Client: A single lysine sits among the acidic loops at this site on a bacterial thiol peroxidase. The target is: MLAERFGAVTFKGIPHTVLGSVLQVGDQAPDFVLHANDWRKVTLADTAGKVRLISVVPSLDTGICDAQTRRFNQEATSLGEDVVILTVSADLPYAQRRWCGAAGIDRVQTLSDHMDMNFGDAYGTHIRELRLEQRAIFVVDENDRVTYVAYVPEIAQHPDYDAALAAVRAAAGR

My starting nanobody, numbered sequentially rather than by an antibody scheme, is: EVQLVESGGGVVQPGGSLRLSCVASRITVSETSMAWYRQTPGNQRDWLATIKKSGRLKYADSVKGRFTVSRDNAKNTVYLQMNSLRPEDTALYYCRDRKNDYWGQGTLVTVSS

Here is the predicted structure of the unmutated complex.
């Protein structure tokens, strides 16, 4: 059964419930089925053989989510061709496509969990009351092992971008 | 345009060895990350091994210790040495240019008892 973690995240200081178990470094990364901007299904296996920087945001339409996505898009060139950056939110694929076009984002792939929140349930980011993702970052190596995890305890806080990027570089074996 | 041509596939008994070759044109294999994948009918392509621009090697857990990726820069060729082959290694094997996302057409390996 899906874990219910009361108070695991706050929104403007108000506690909310997050569904799913917390991932730890060393775990086998769960699979998922997400939708790309054109509604094509994307799974963890579709990215096999690359290091995955999985950037999870509540919604691309907020300032911090925008900044998080732009920061990783900006860093993408220096991370190289053996890294893929996936930005996951519960926004509809249509909304994500519109955001990408307006923002000029072309180095990260936005993926939608809107259909059934299966990513959020498996990765422990599904905020039950809001049906949004908790802000989080995961690094998953080429063999699908979690090598870095950060759950941001308040939705309106920035993650540690430098720690996440360092973890990506370490996993890529730069 | 980039072309990747795999060769060296064939029929081999369990426990046997094969060396696959991937000859590249219009790219330099030492200036890009090159990888090997395999595919069985009805399944997604499985990543097997990568040789990075730097020369660093990465392997899927399923083949680590049995397969070795290497390259010969003078011949612009990437190799996959496959040892201790098992029936489950039967697949179509592809090389891939990771930077430009080009694939070869594949070479068939059959491991039959």
């Amino acid at each position: 059964m899906l874990a219910e973690r009361f108070g695991a995240v706050t929104f403007k200081g108000i506690p909310h419930t997050v569904l799913g178990s917390v991932l730890q470094v060393g775990d086998q990364a769960p699979d998922f089925v997400l939708h790309a901007n054109d509604w094509r299904k994307v799974t963890l296996a579709d990215t096999a053989g690359k290091v995955r920087l999985i950037s999870v945001v509540p919604s691309l339409d907020t300032g911090i989510c925008d900044a998080q996505t732009r920061r990783f898009n900006q860093e993408a060139t220096s991370l190289g061709e053996d890294v893929v950056i996936l930005t996951v939110s519960a926004d509809l694929p249509y909304a994500q496509r519109r955001w990408c076009g307006a923002a000029g984002i072309d180095r990260v792939q936005t993926l939608s969990d809107h259909m059934d929140m299966n990513f959020g349930d498996a990765y422990g980011t599904h905020i039950r009351e809001l049906r949004l993702e908790q802000r989080a970052i995961f690094v998953v190596d080429e063999n699908d092992r979690v090598t870095y995890v950060a759950y941001v305890p308040e939705i309106a806080q920035h993650p540690d971008y430098d720690a996440a990027l360092a973890a990506v570089r370490a996993a890529a074996g730069r | 345009e980039v072309q990747l041509v795999e060769s060296g596939g064939g029929v081999v008994q369990p426990g046997g060895s094969l060396r696959l070759s991937c000859v590249a044109s219009r790219i330099t294999v030492s200036e890009t990350s090159m990888a090997w994948y395999r595919q069985t009918p009805g399944n997604q392509r499985d990543w097997l091994a990568t040789i990075k621009k730097s020369g660093r090697l990465k392997y899927a857990d399923s083949v680590k210790g049995r397969f070795t990726v290497s390259r010969d820069n003078a011949k612009n060729t990437v190799y996959l040495q496959m040892n201790s082959l098992r029936p489950e290694d039967t697949a179509l094997y592809y090389c891939r240019d990771r930077k430009n996302d080009y694939w070869g057409q594949g070479t068939l390996v059959t491991v039959s008892s």

Consultant: That lysine is the target's K50, and the acids include E81, D82 and E142. Every structure and effect here is predicted, with no binding measurements behind it.

Client: The nanobody's R56, in CDR2, rests against target G173 and hydrogen-bonds to its backbone. Is R56K worth pursuing?

Consultant: No, predicted binding is far worse, with no reliable pose. Lysine keeps the charge, and the contacts don't explain so large a drop.

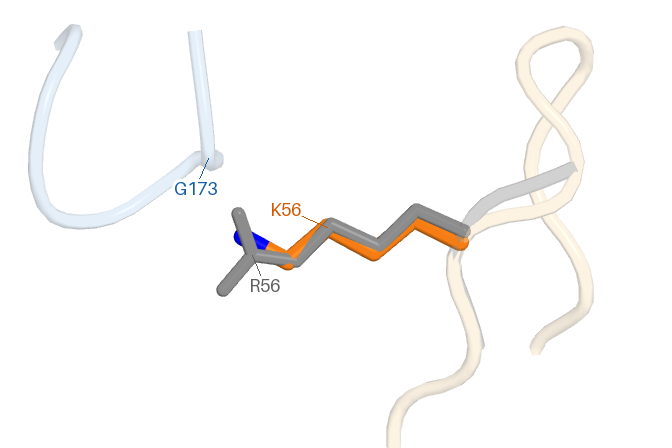
R56K near target G173, with the old side chain gray, the new one orange and target residues blue. Each close-up shows one of several predicted models, with close polar atoms joined by dashes; the discussion ignores those that don't recur across predictions.

Client: S33, in CDR1, hydrogen-bonds to target D82 and, through its backbone, to E81. Does S33R weaken or strengthen the association?

Consultant: It weakens it greatly in the model, leaving the placement uncertain. Arginine complements those acids in charge but probably lacks room.

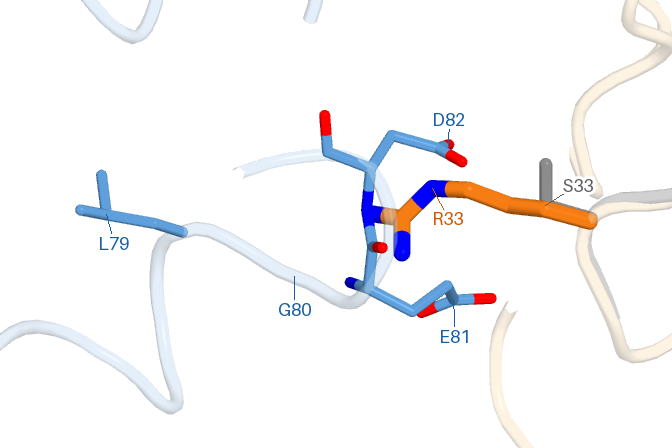
S33R overlaid on the baseline pose, with target L79, G80, E81 and D82.

Client: K52, in CDR2, hydrogen-bonds to target A172's backbone. In CDR3, R98 salt-bridges to D82, bonds to G49's backbone and lies against K50, while K99 touches E81. Do K52A, R98N and K99G together weaken binding?

Consultant: Yes, severely, and no dependable complex is predicted. Stripping positive charge beside acidic loops may be responsible, but no single edit can be blamed.

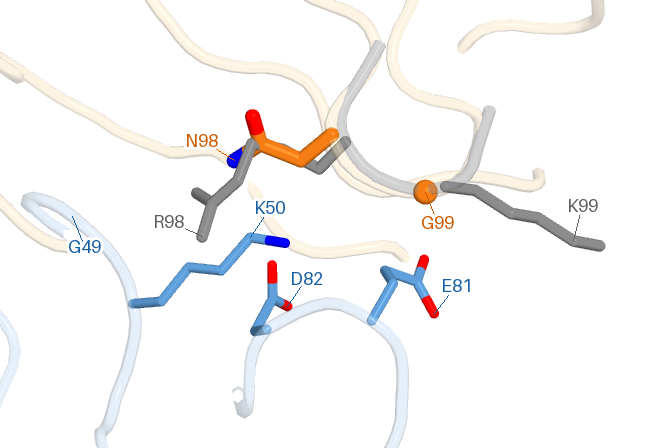
R98N and K99G overlaid on the baseline pose, with target G49, K50, E81 and D82.

Client: K58, in CDR2, salt-bridges to target E142 and hydrogen-bonds to A171's backbone. Is K58Y worth pursuing?

Consultant: No, it is expected to bind far worse, and its pose is unresolved. Tyrosine cannot form that salt bridge, which likely matters.

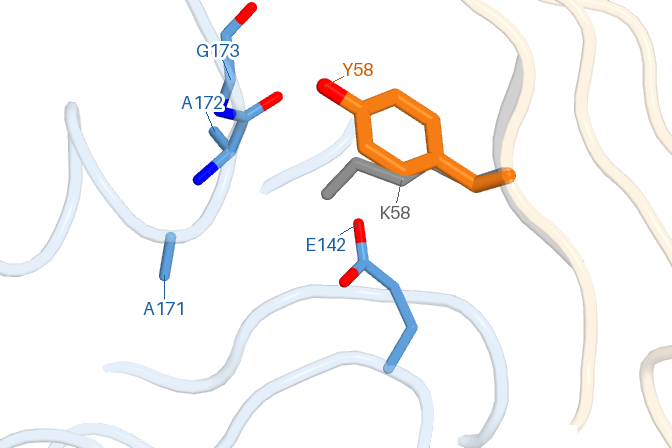
K58Y overlaid on the baseline pose, with target E142 and A171 to G173.

Client: What about E31D, R56K and K58R together? E31, in CDR1, has no steady target contact, while R56 holds G173 and K58 holds E142 and A171. Weaker or stronger?

Consultant: Stronger, by prediction, so this mutant becomes the baseline. D31 stays uninvolved and K56 keeps the G173 bond. R58 retains its partners and adds a hydrogen bond to target A172's backbone. Arginine's branched tip plausibly helps, though the edits aren't separated. Evidently R56K's effect depends on its company.

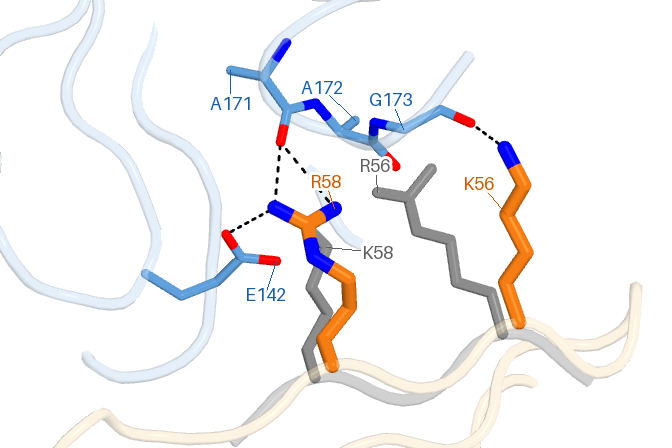
K58R and R56K, with target E142 and A171 to G173.

Client: K52 still bonds to target A172's backbone. Does K52Y weaken binding?

Consultant: Yes, sharply in the prediction, with no trustworthy pose. A rigid, neutral ring probably suits this acidic neighborhood poorly.

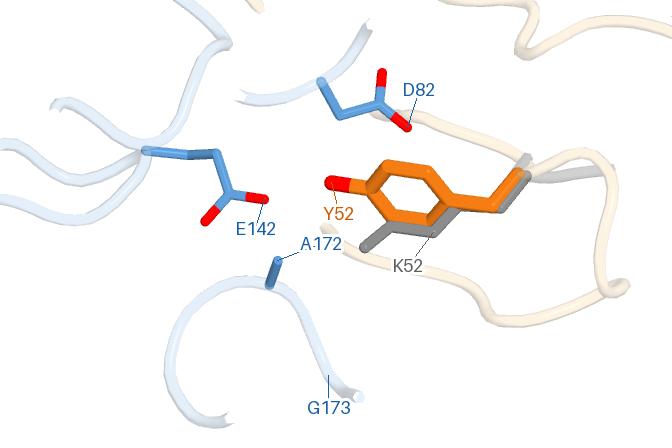
K52Y overlaid on the baseline pose, with target D82, E142, A172 and G173.

Client: K99 leans on target E81. Is K99R worth pursuing?

Consultant: Not for binding, which is predicted to be about the same, so the baseline stays. Arginine adds a salt bridge to E81, perhaps too exposed to water to pay off.

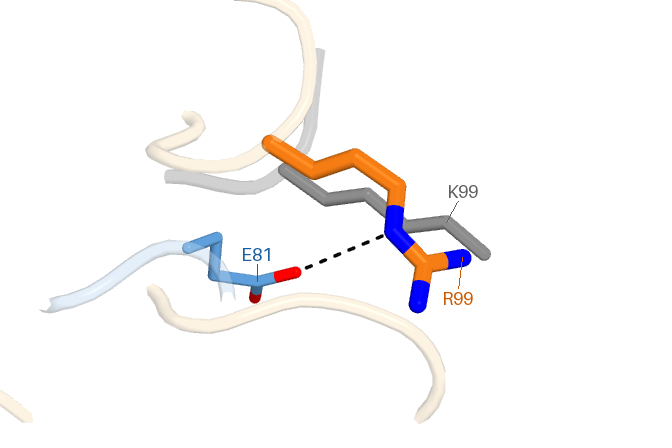
K99R beside target E81.

Client: The nanobody's T50, in CDR2, only grazes target D82. Does T50Y weaken or strengthen the association?

Consultant: It weakens it in the model. The tyrosine touches and hydrogen-bonds to target E142, and the nanobody's K52 gains a salt bridge to D82, but S33 loses hold of E81. The ring may shift the interface at more cost than gain.

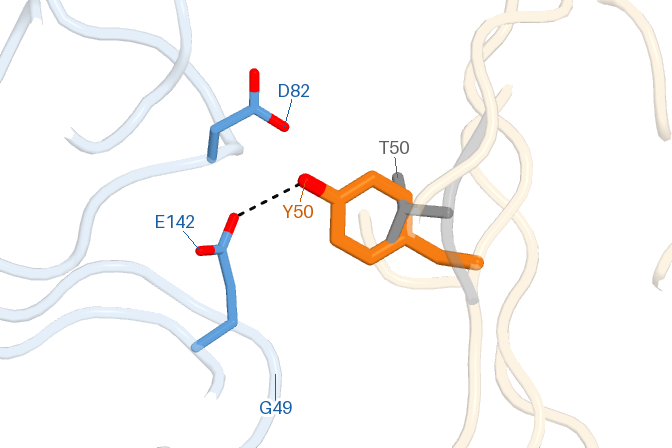
T50Y with target G49, D82 and E142.

Client: R98 contacts target G49, K50 and D82. Does R98S weaken binding?

Consultant: Yes, predicted binding falls steeply and the docking becomes uncertain. Serine is probably too small to cover that surface.

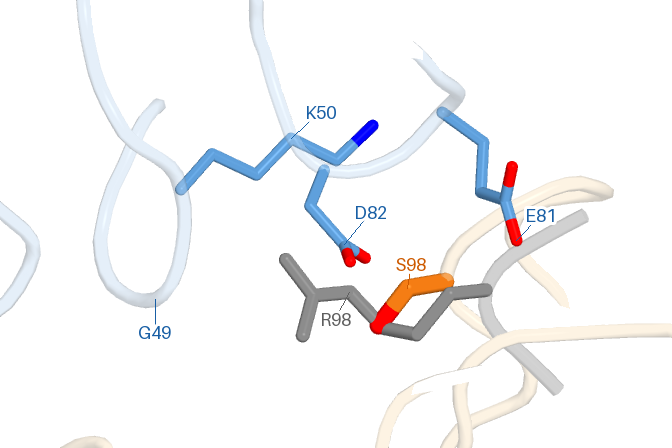
R98S with target G49, K50, E81 and D82.

Client: Suppose S33F, Y59T and R98S come together. S33 holds target E81 and D82, Y59 in CDR2 bonds through its backbone to N143, and R98 spans G49, K50 and D82. Worth pursuing?

Consultant: No, computed binding is far worse, without a credible pose. R98S does that alone, so the other edits are hard to judge.

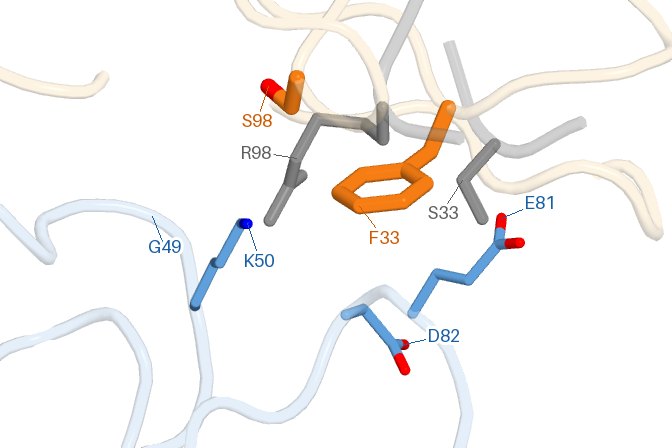
S33F and R98S with target G49, K50, E81 and D82.

Client: And S33M, K52R and K56Y? The old residues bond to target E81 and D82, to A172, and to G173, respectively. Weaker or stronger?

Consultant: Much weaker in the prediction, with no settled arrangement. Crowding at 33 is a possible cause, but this mutant can't isolate it.

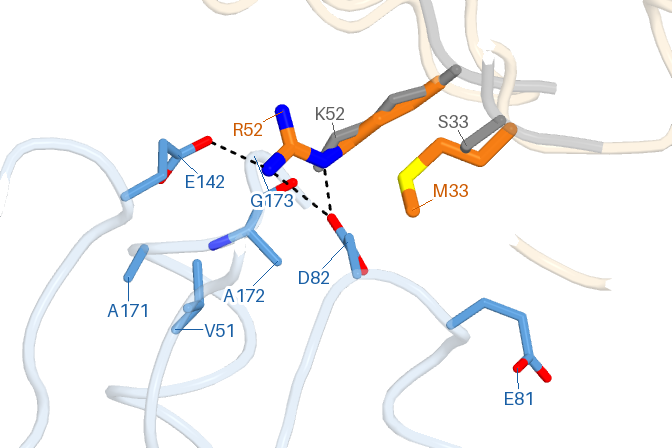
K52R and S33M amid target E81, D82, E142 and A171 to G173.

Client: S33 nestles against target E81, bonding to it and D82. Does S33I alone weaken binding?

Consultant: Yes, drastically, and the model cannot place the nanobody reliably. Isoleucine adds bulk and removes the hydroxyl, so this spot seems to need something small and polar.

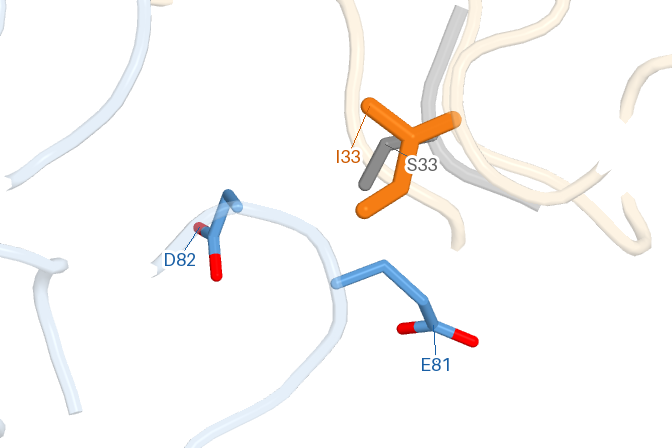
S33I beside target E81 and D82.

Client: K56 hydrogen-bonds to target G173's backbone. Is K56E worth pursuing?

Consultant: Not for binding, which looks unchanged in the prediction, and the baseline stays. Glutamate merely brushes target A172 and G173, while the nanobody's R58 settles against A172. With R58 present, the G173 bond appears dispensable.

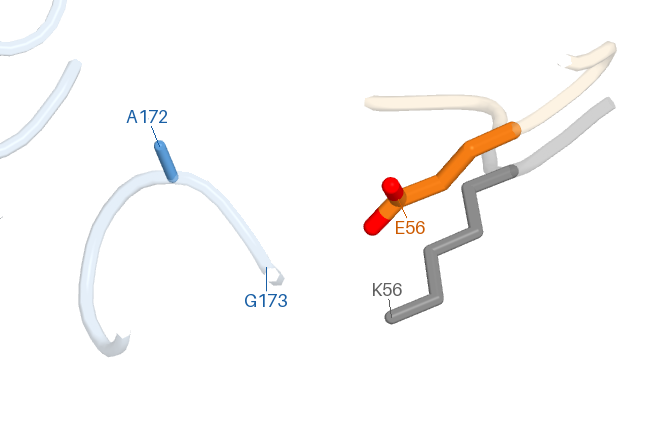
K56E near target A172 and G173.

Client: K52 has its bond to target A172's backbone. Does K52R alone weaken or strengthen the association?

Consultant: It strengthens it in the model, giving a new baseline. R52 keeps that bond, lies against D82 and A172, and salt-bridges to both D82 and E142. Its longer, forked side chain apparently gains enough from those acids to outweigh the target's like-charged R174 nearby.

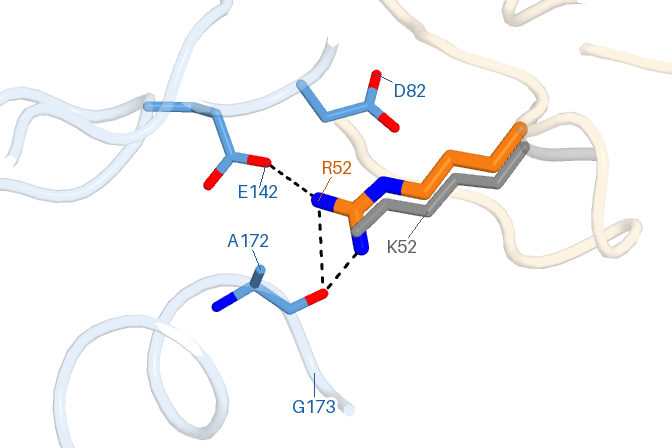
K52R with target D82, E142, A172 and G173.

Client: S33 holds target E81 and D82, R98 meets G49, K50 and D82, and K99 touches E81. Do S33R, R98P and K99L together weaken binding?

Consultant: Yes, heavily, with no convincing pose predicted. S33R is already harmful alone in the starting design, and proline may also distort CDR3.

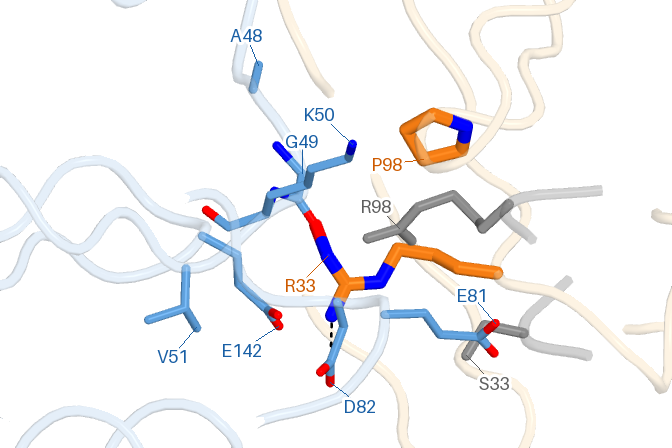
S33R and R98P with target A48 to V51, E81, D82 and E142.

Client: R52 links target D82, E142 and A172. Is R52L worth pursuing?

Consultant: No, expected binding is far worse and the pose is in doubt. Leucine offers neither charge nor side-chain hydrogen bonds, which this position seems to require.

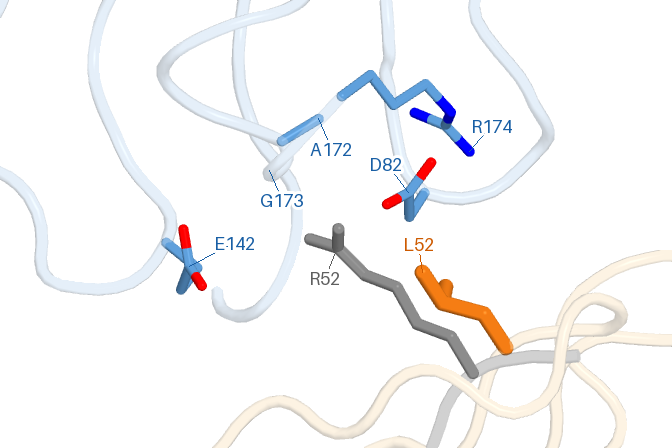
R52L with target D82, E142 and A172 to R174.

Client: Take Y59N, R98S and K99R together. Y59's backbone bonds to target N143, R98 meets G49, K50 and D82, and K99 touches E81. Weaker or stronger?

Consultant: Weaker, as modelled. N59 hardly reaches N143, S98 makes a backbone hydrogen bond to K50, and R99 salt-bridges to E81. The nanobody's framework Q44 and D61 lose hydrogen bonds to target D46 and N143. These scattered losses likely outweigh the gains, though the blame can't be divided.

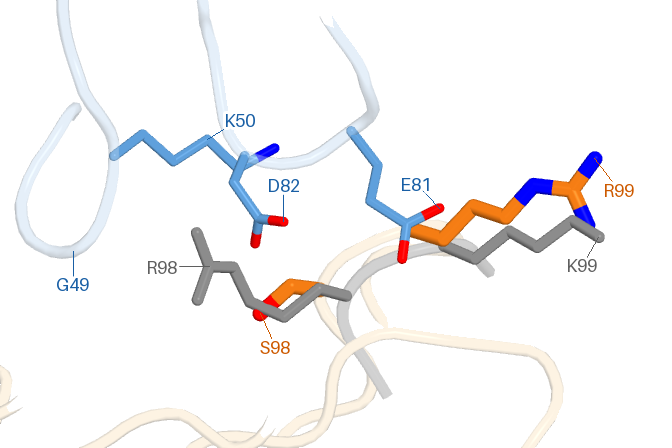
R98S and K99R with target G49, K50, E81 and D82.

Client: R98 salt-bridges to target D82, bonds to G49's backbone and lies along K50. Does R98F weaken binding?

Consultant: No, it is predicted to strengthen it greatly, and this mutant becomes the baseline. The ring lies across target G49, K50 and E81. The nanobody's Y37 also closes onto A48, while K99 leaves E81. Phenylalanine probably supplies the coverage serine lacks without putting a positive charge against K50, and the salt bridge proves expendable.

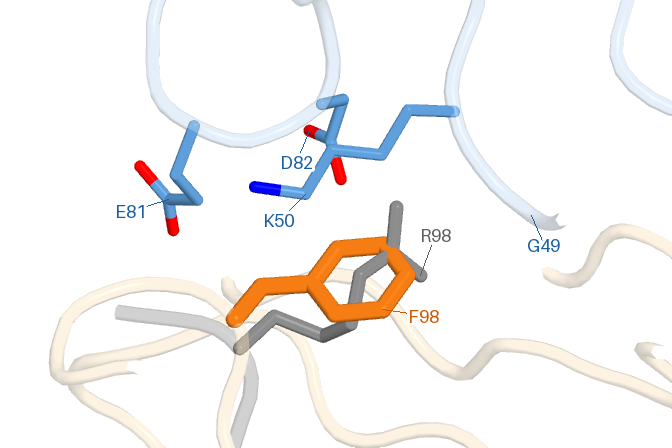
R98F with target G49, K50, E81 and D82.

Client: Which design is best overall?

Consultant: The one carrying E31D, K52R, R56K, K58R and R98F, with a confidently modelled interface and far better predicted binding than the start: EVQLVESGGGVVQPGGSLRLSCVASRITVSDTSMAWYRQTPGNQRDWLATIRKSGKLRYADSVKGRFTVSRDNAKNTVYLQMNSLRPEDTALYYCRDFKNDYWGQGTLVTVSS

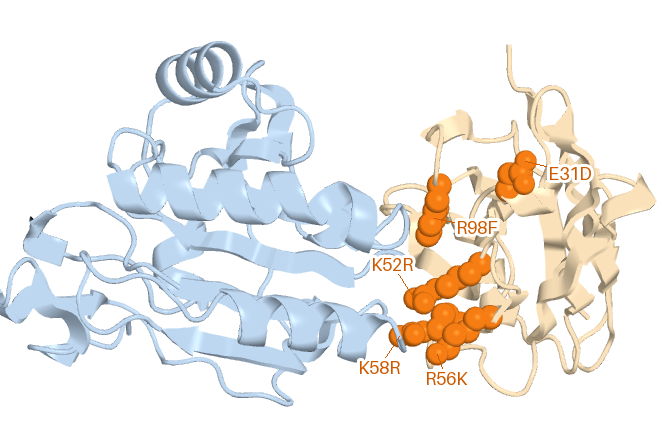
The final complex, with the target pale blue, the binder pale orange and side chains that differ from the start as orange spheres.

Client: So what does this target want from a binder?

Consultant: The predictions favor arginines at nanobody positions 52 and 58, reaching the target's D82 and E142 and the backbone at A171 and A172. They favor an aromatic ring at 98, over target G49, K50 and E81, and a small, polar serine at 33, against E81 and D82. The nanobody's Y37, Q44, W47 and D61 provide framework contacts, although none is varied here.

Position 56 tolerates a charge reversal with R58 present, and an extra salt bridge from 99 brings no predicted gain. The predictions argue against bulk at 33, tyrosine at 50, uncharged residues at 52 or 58, and serine at 98.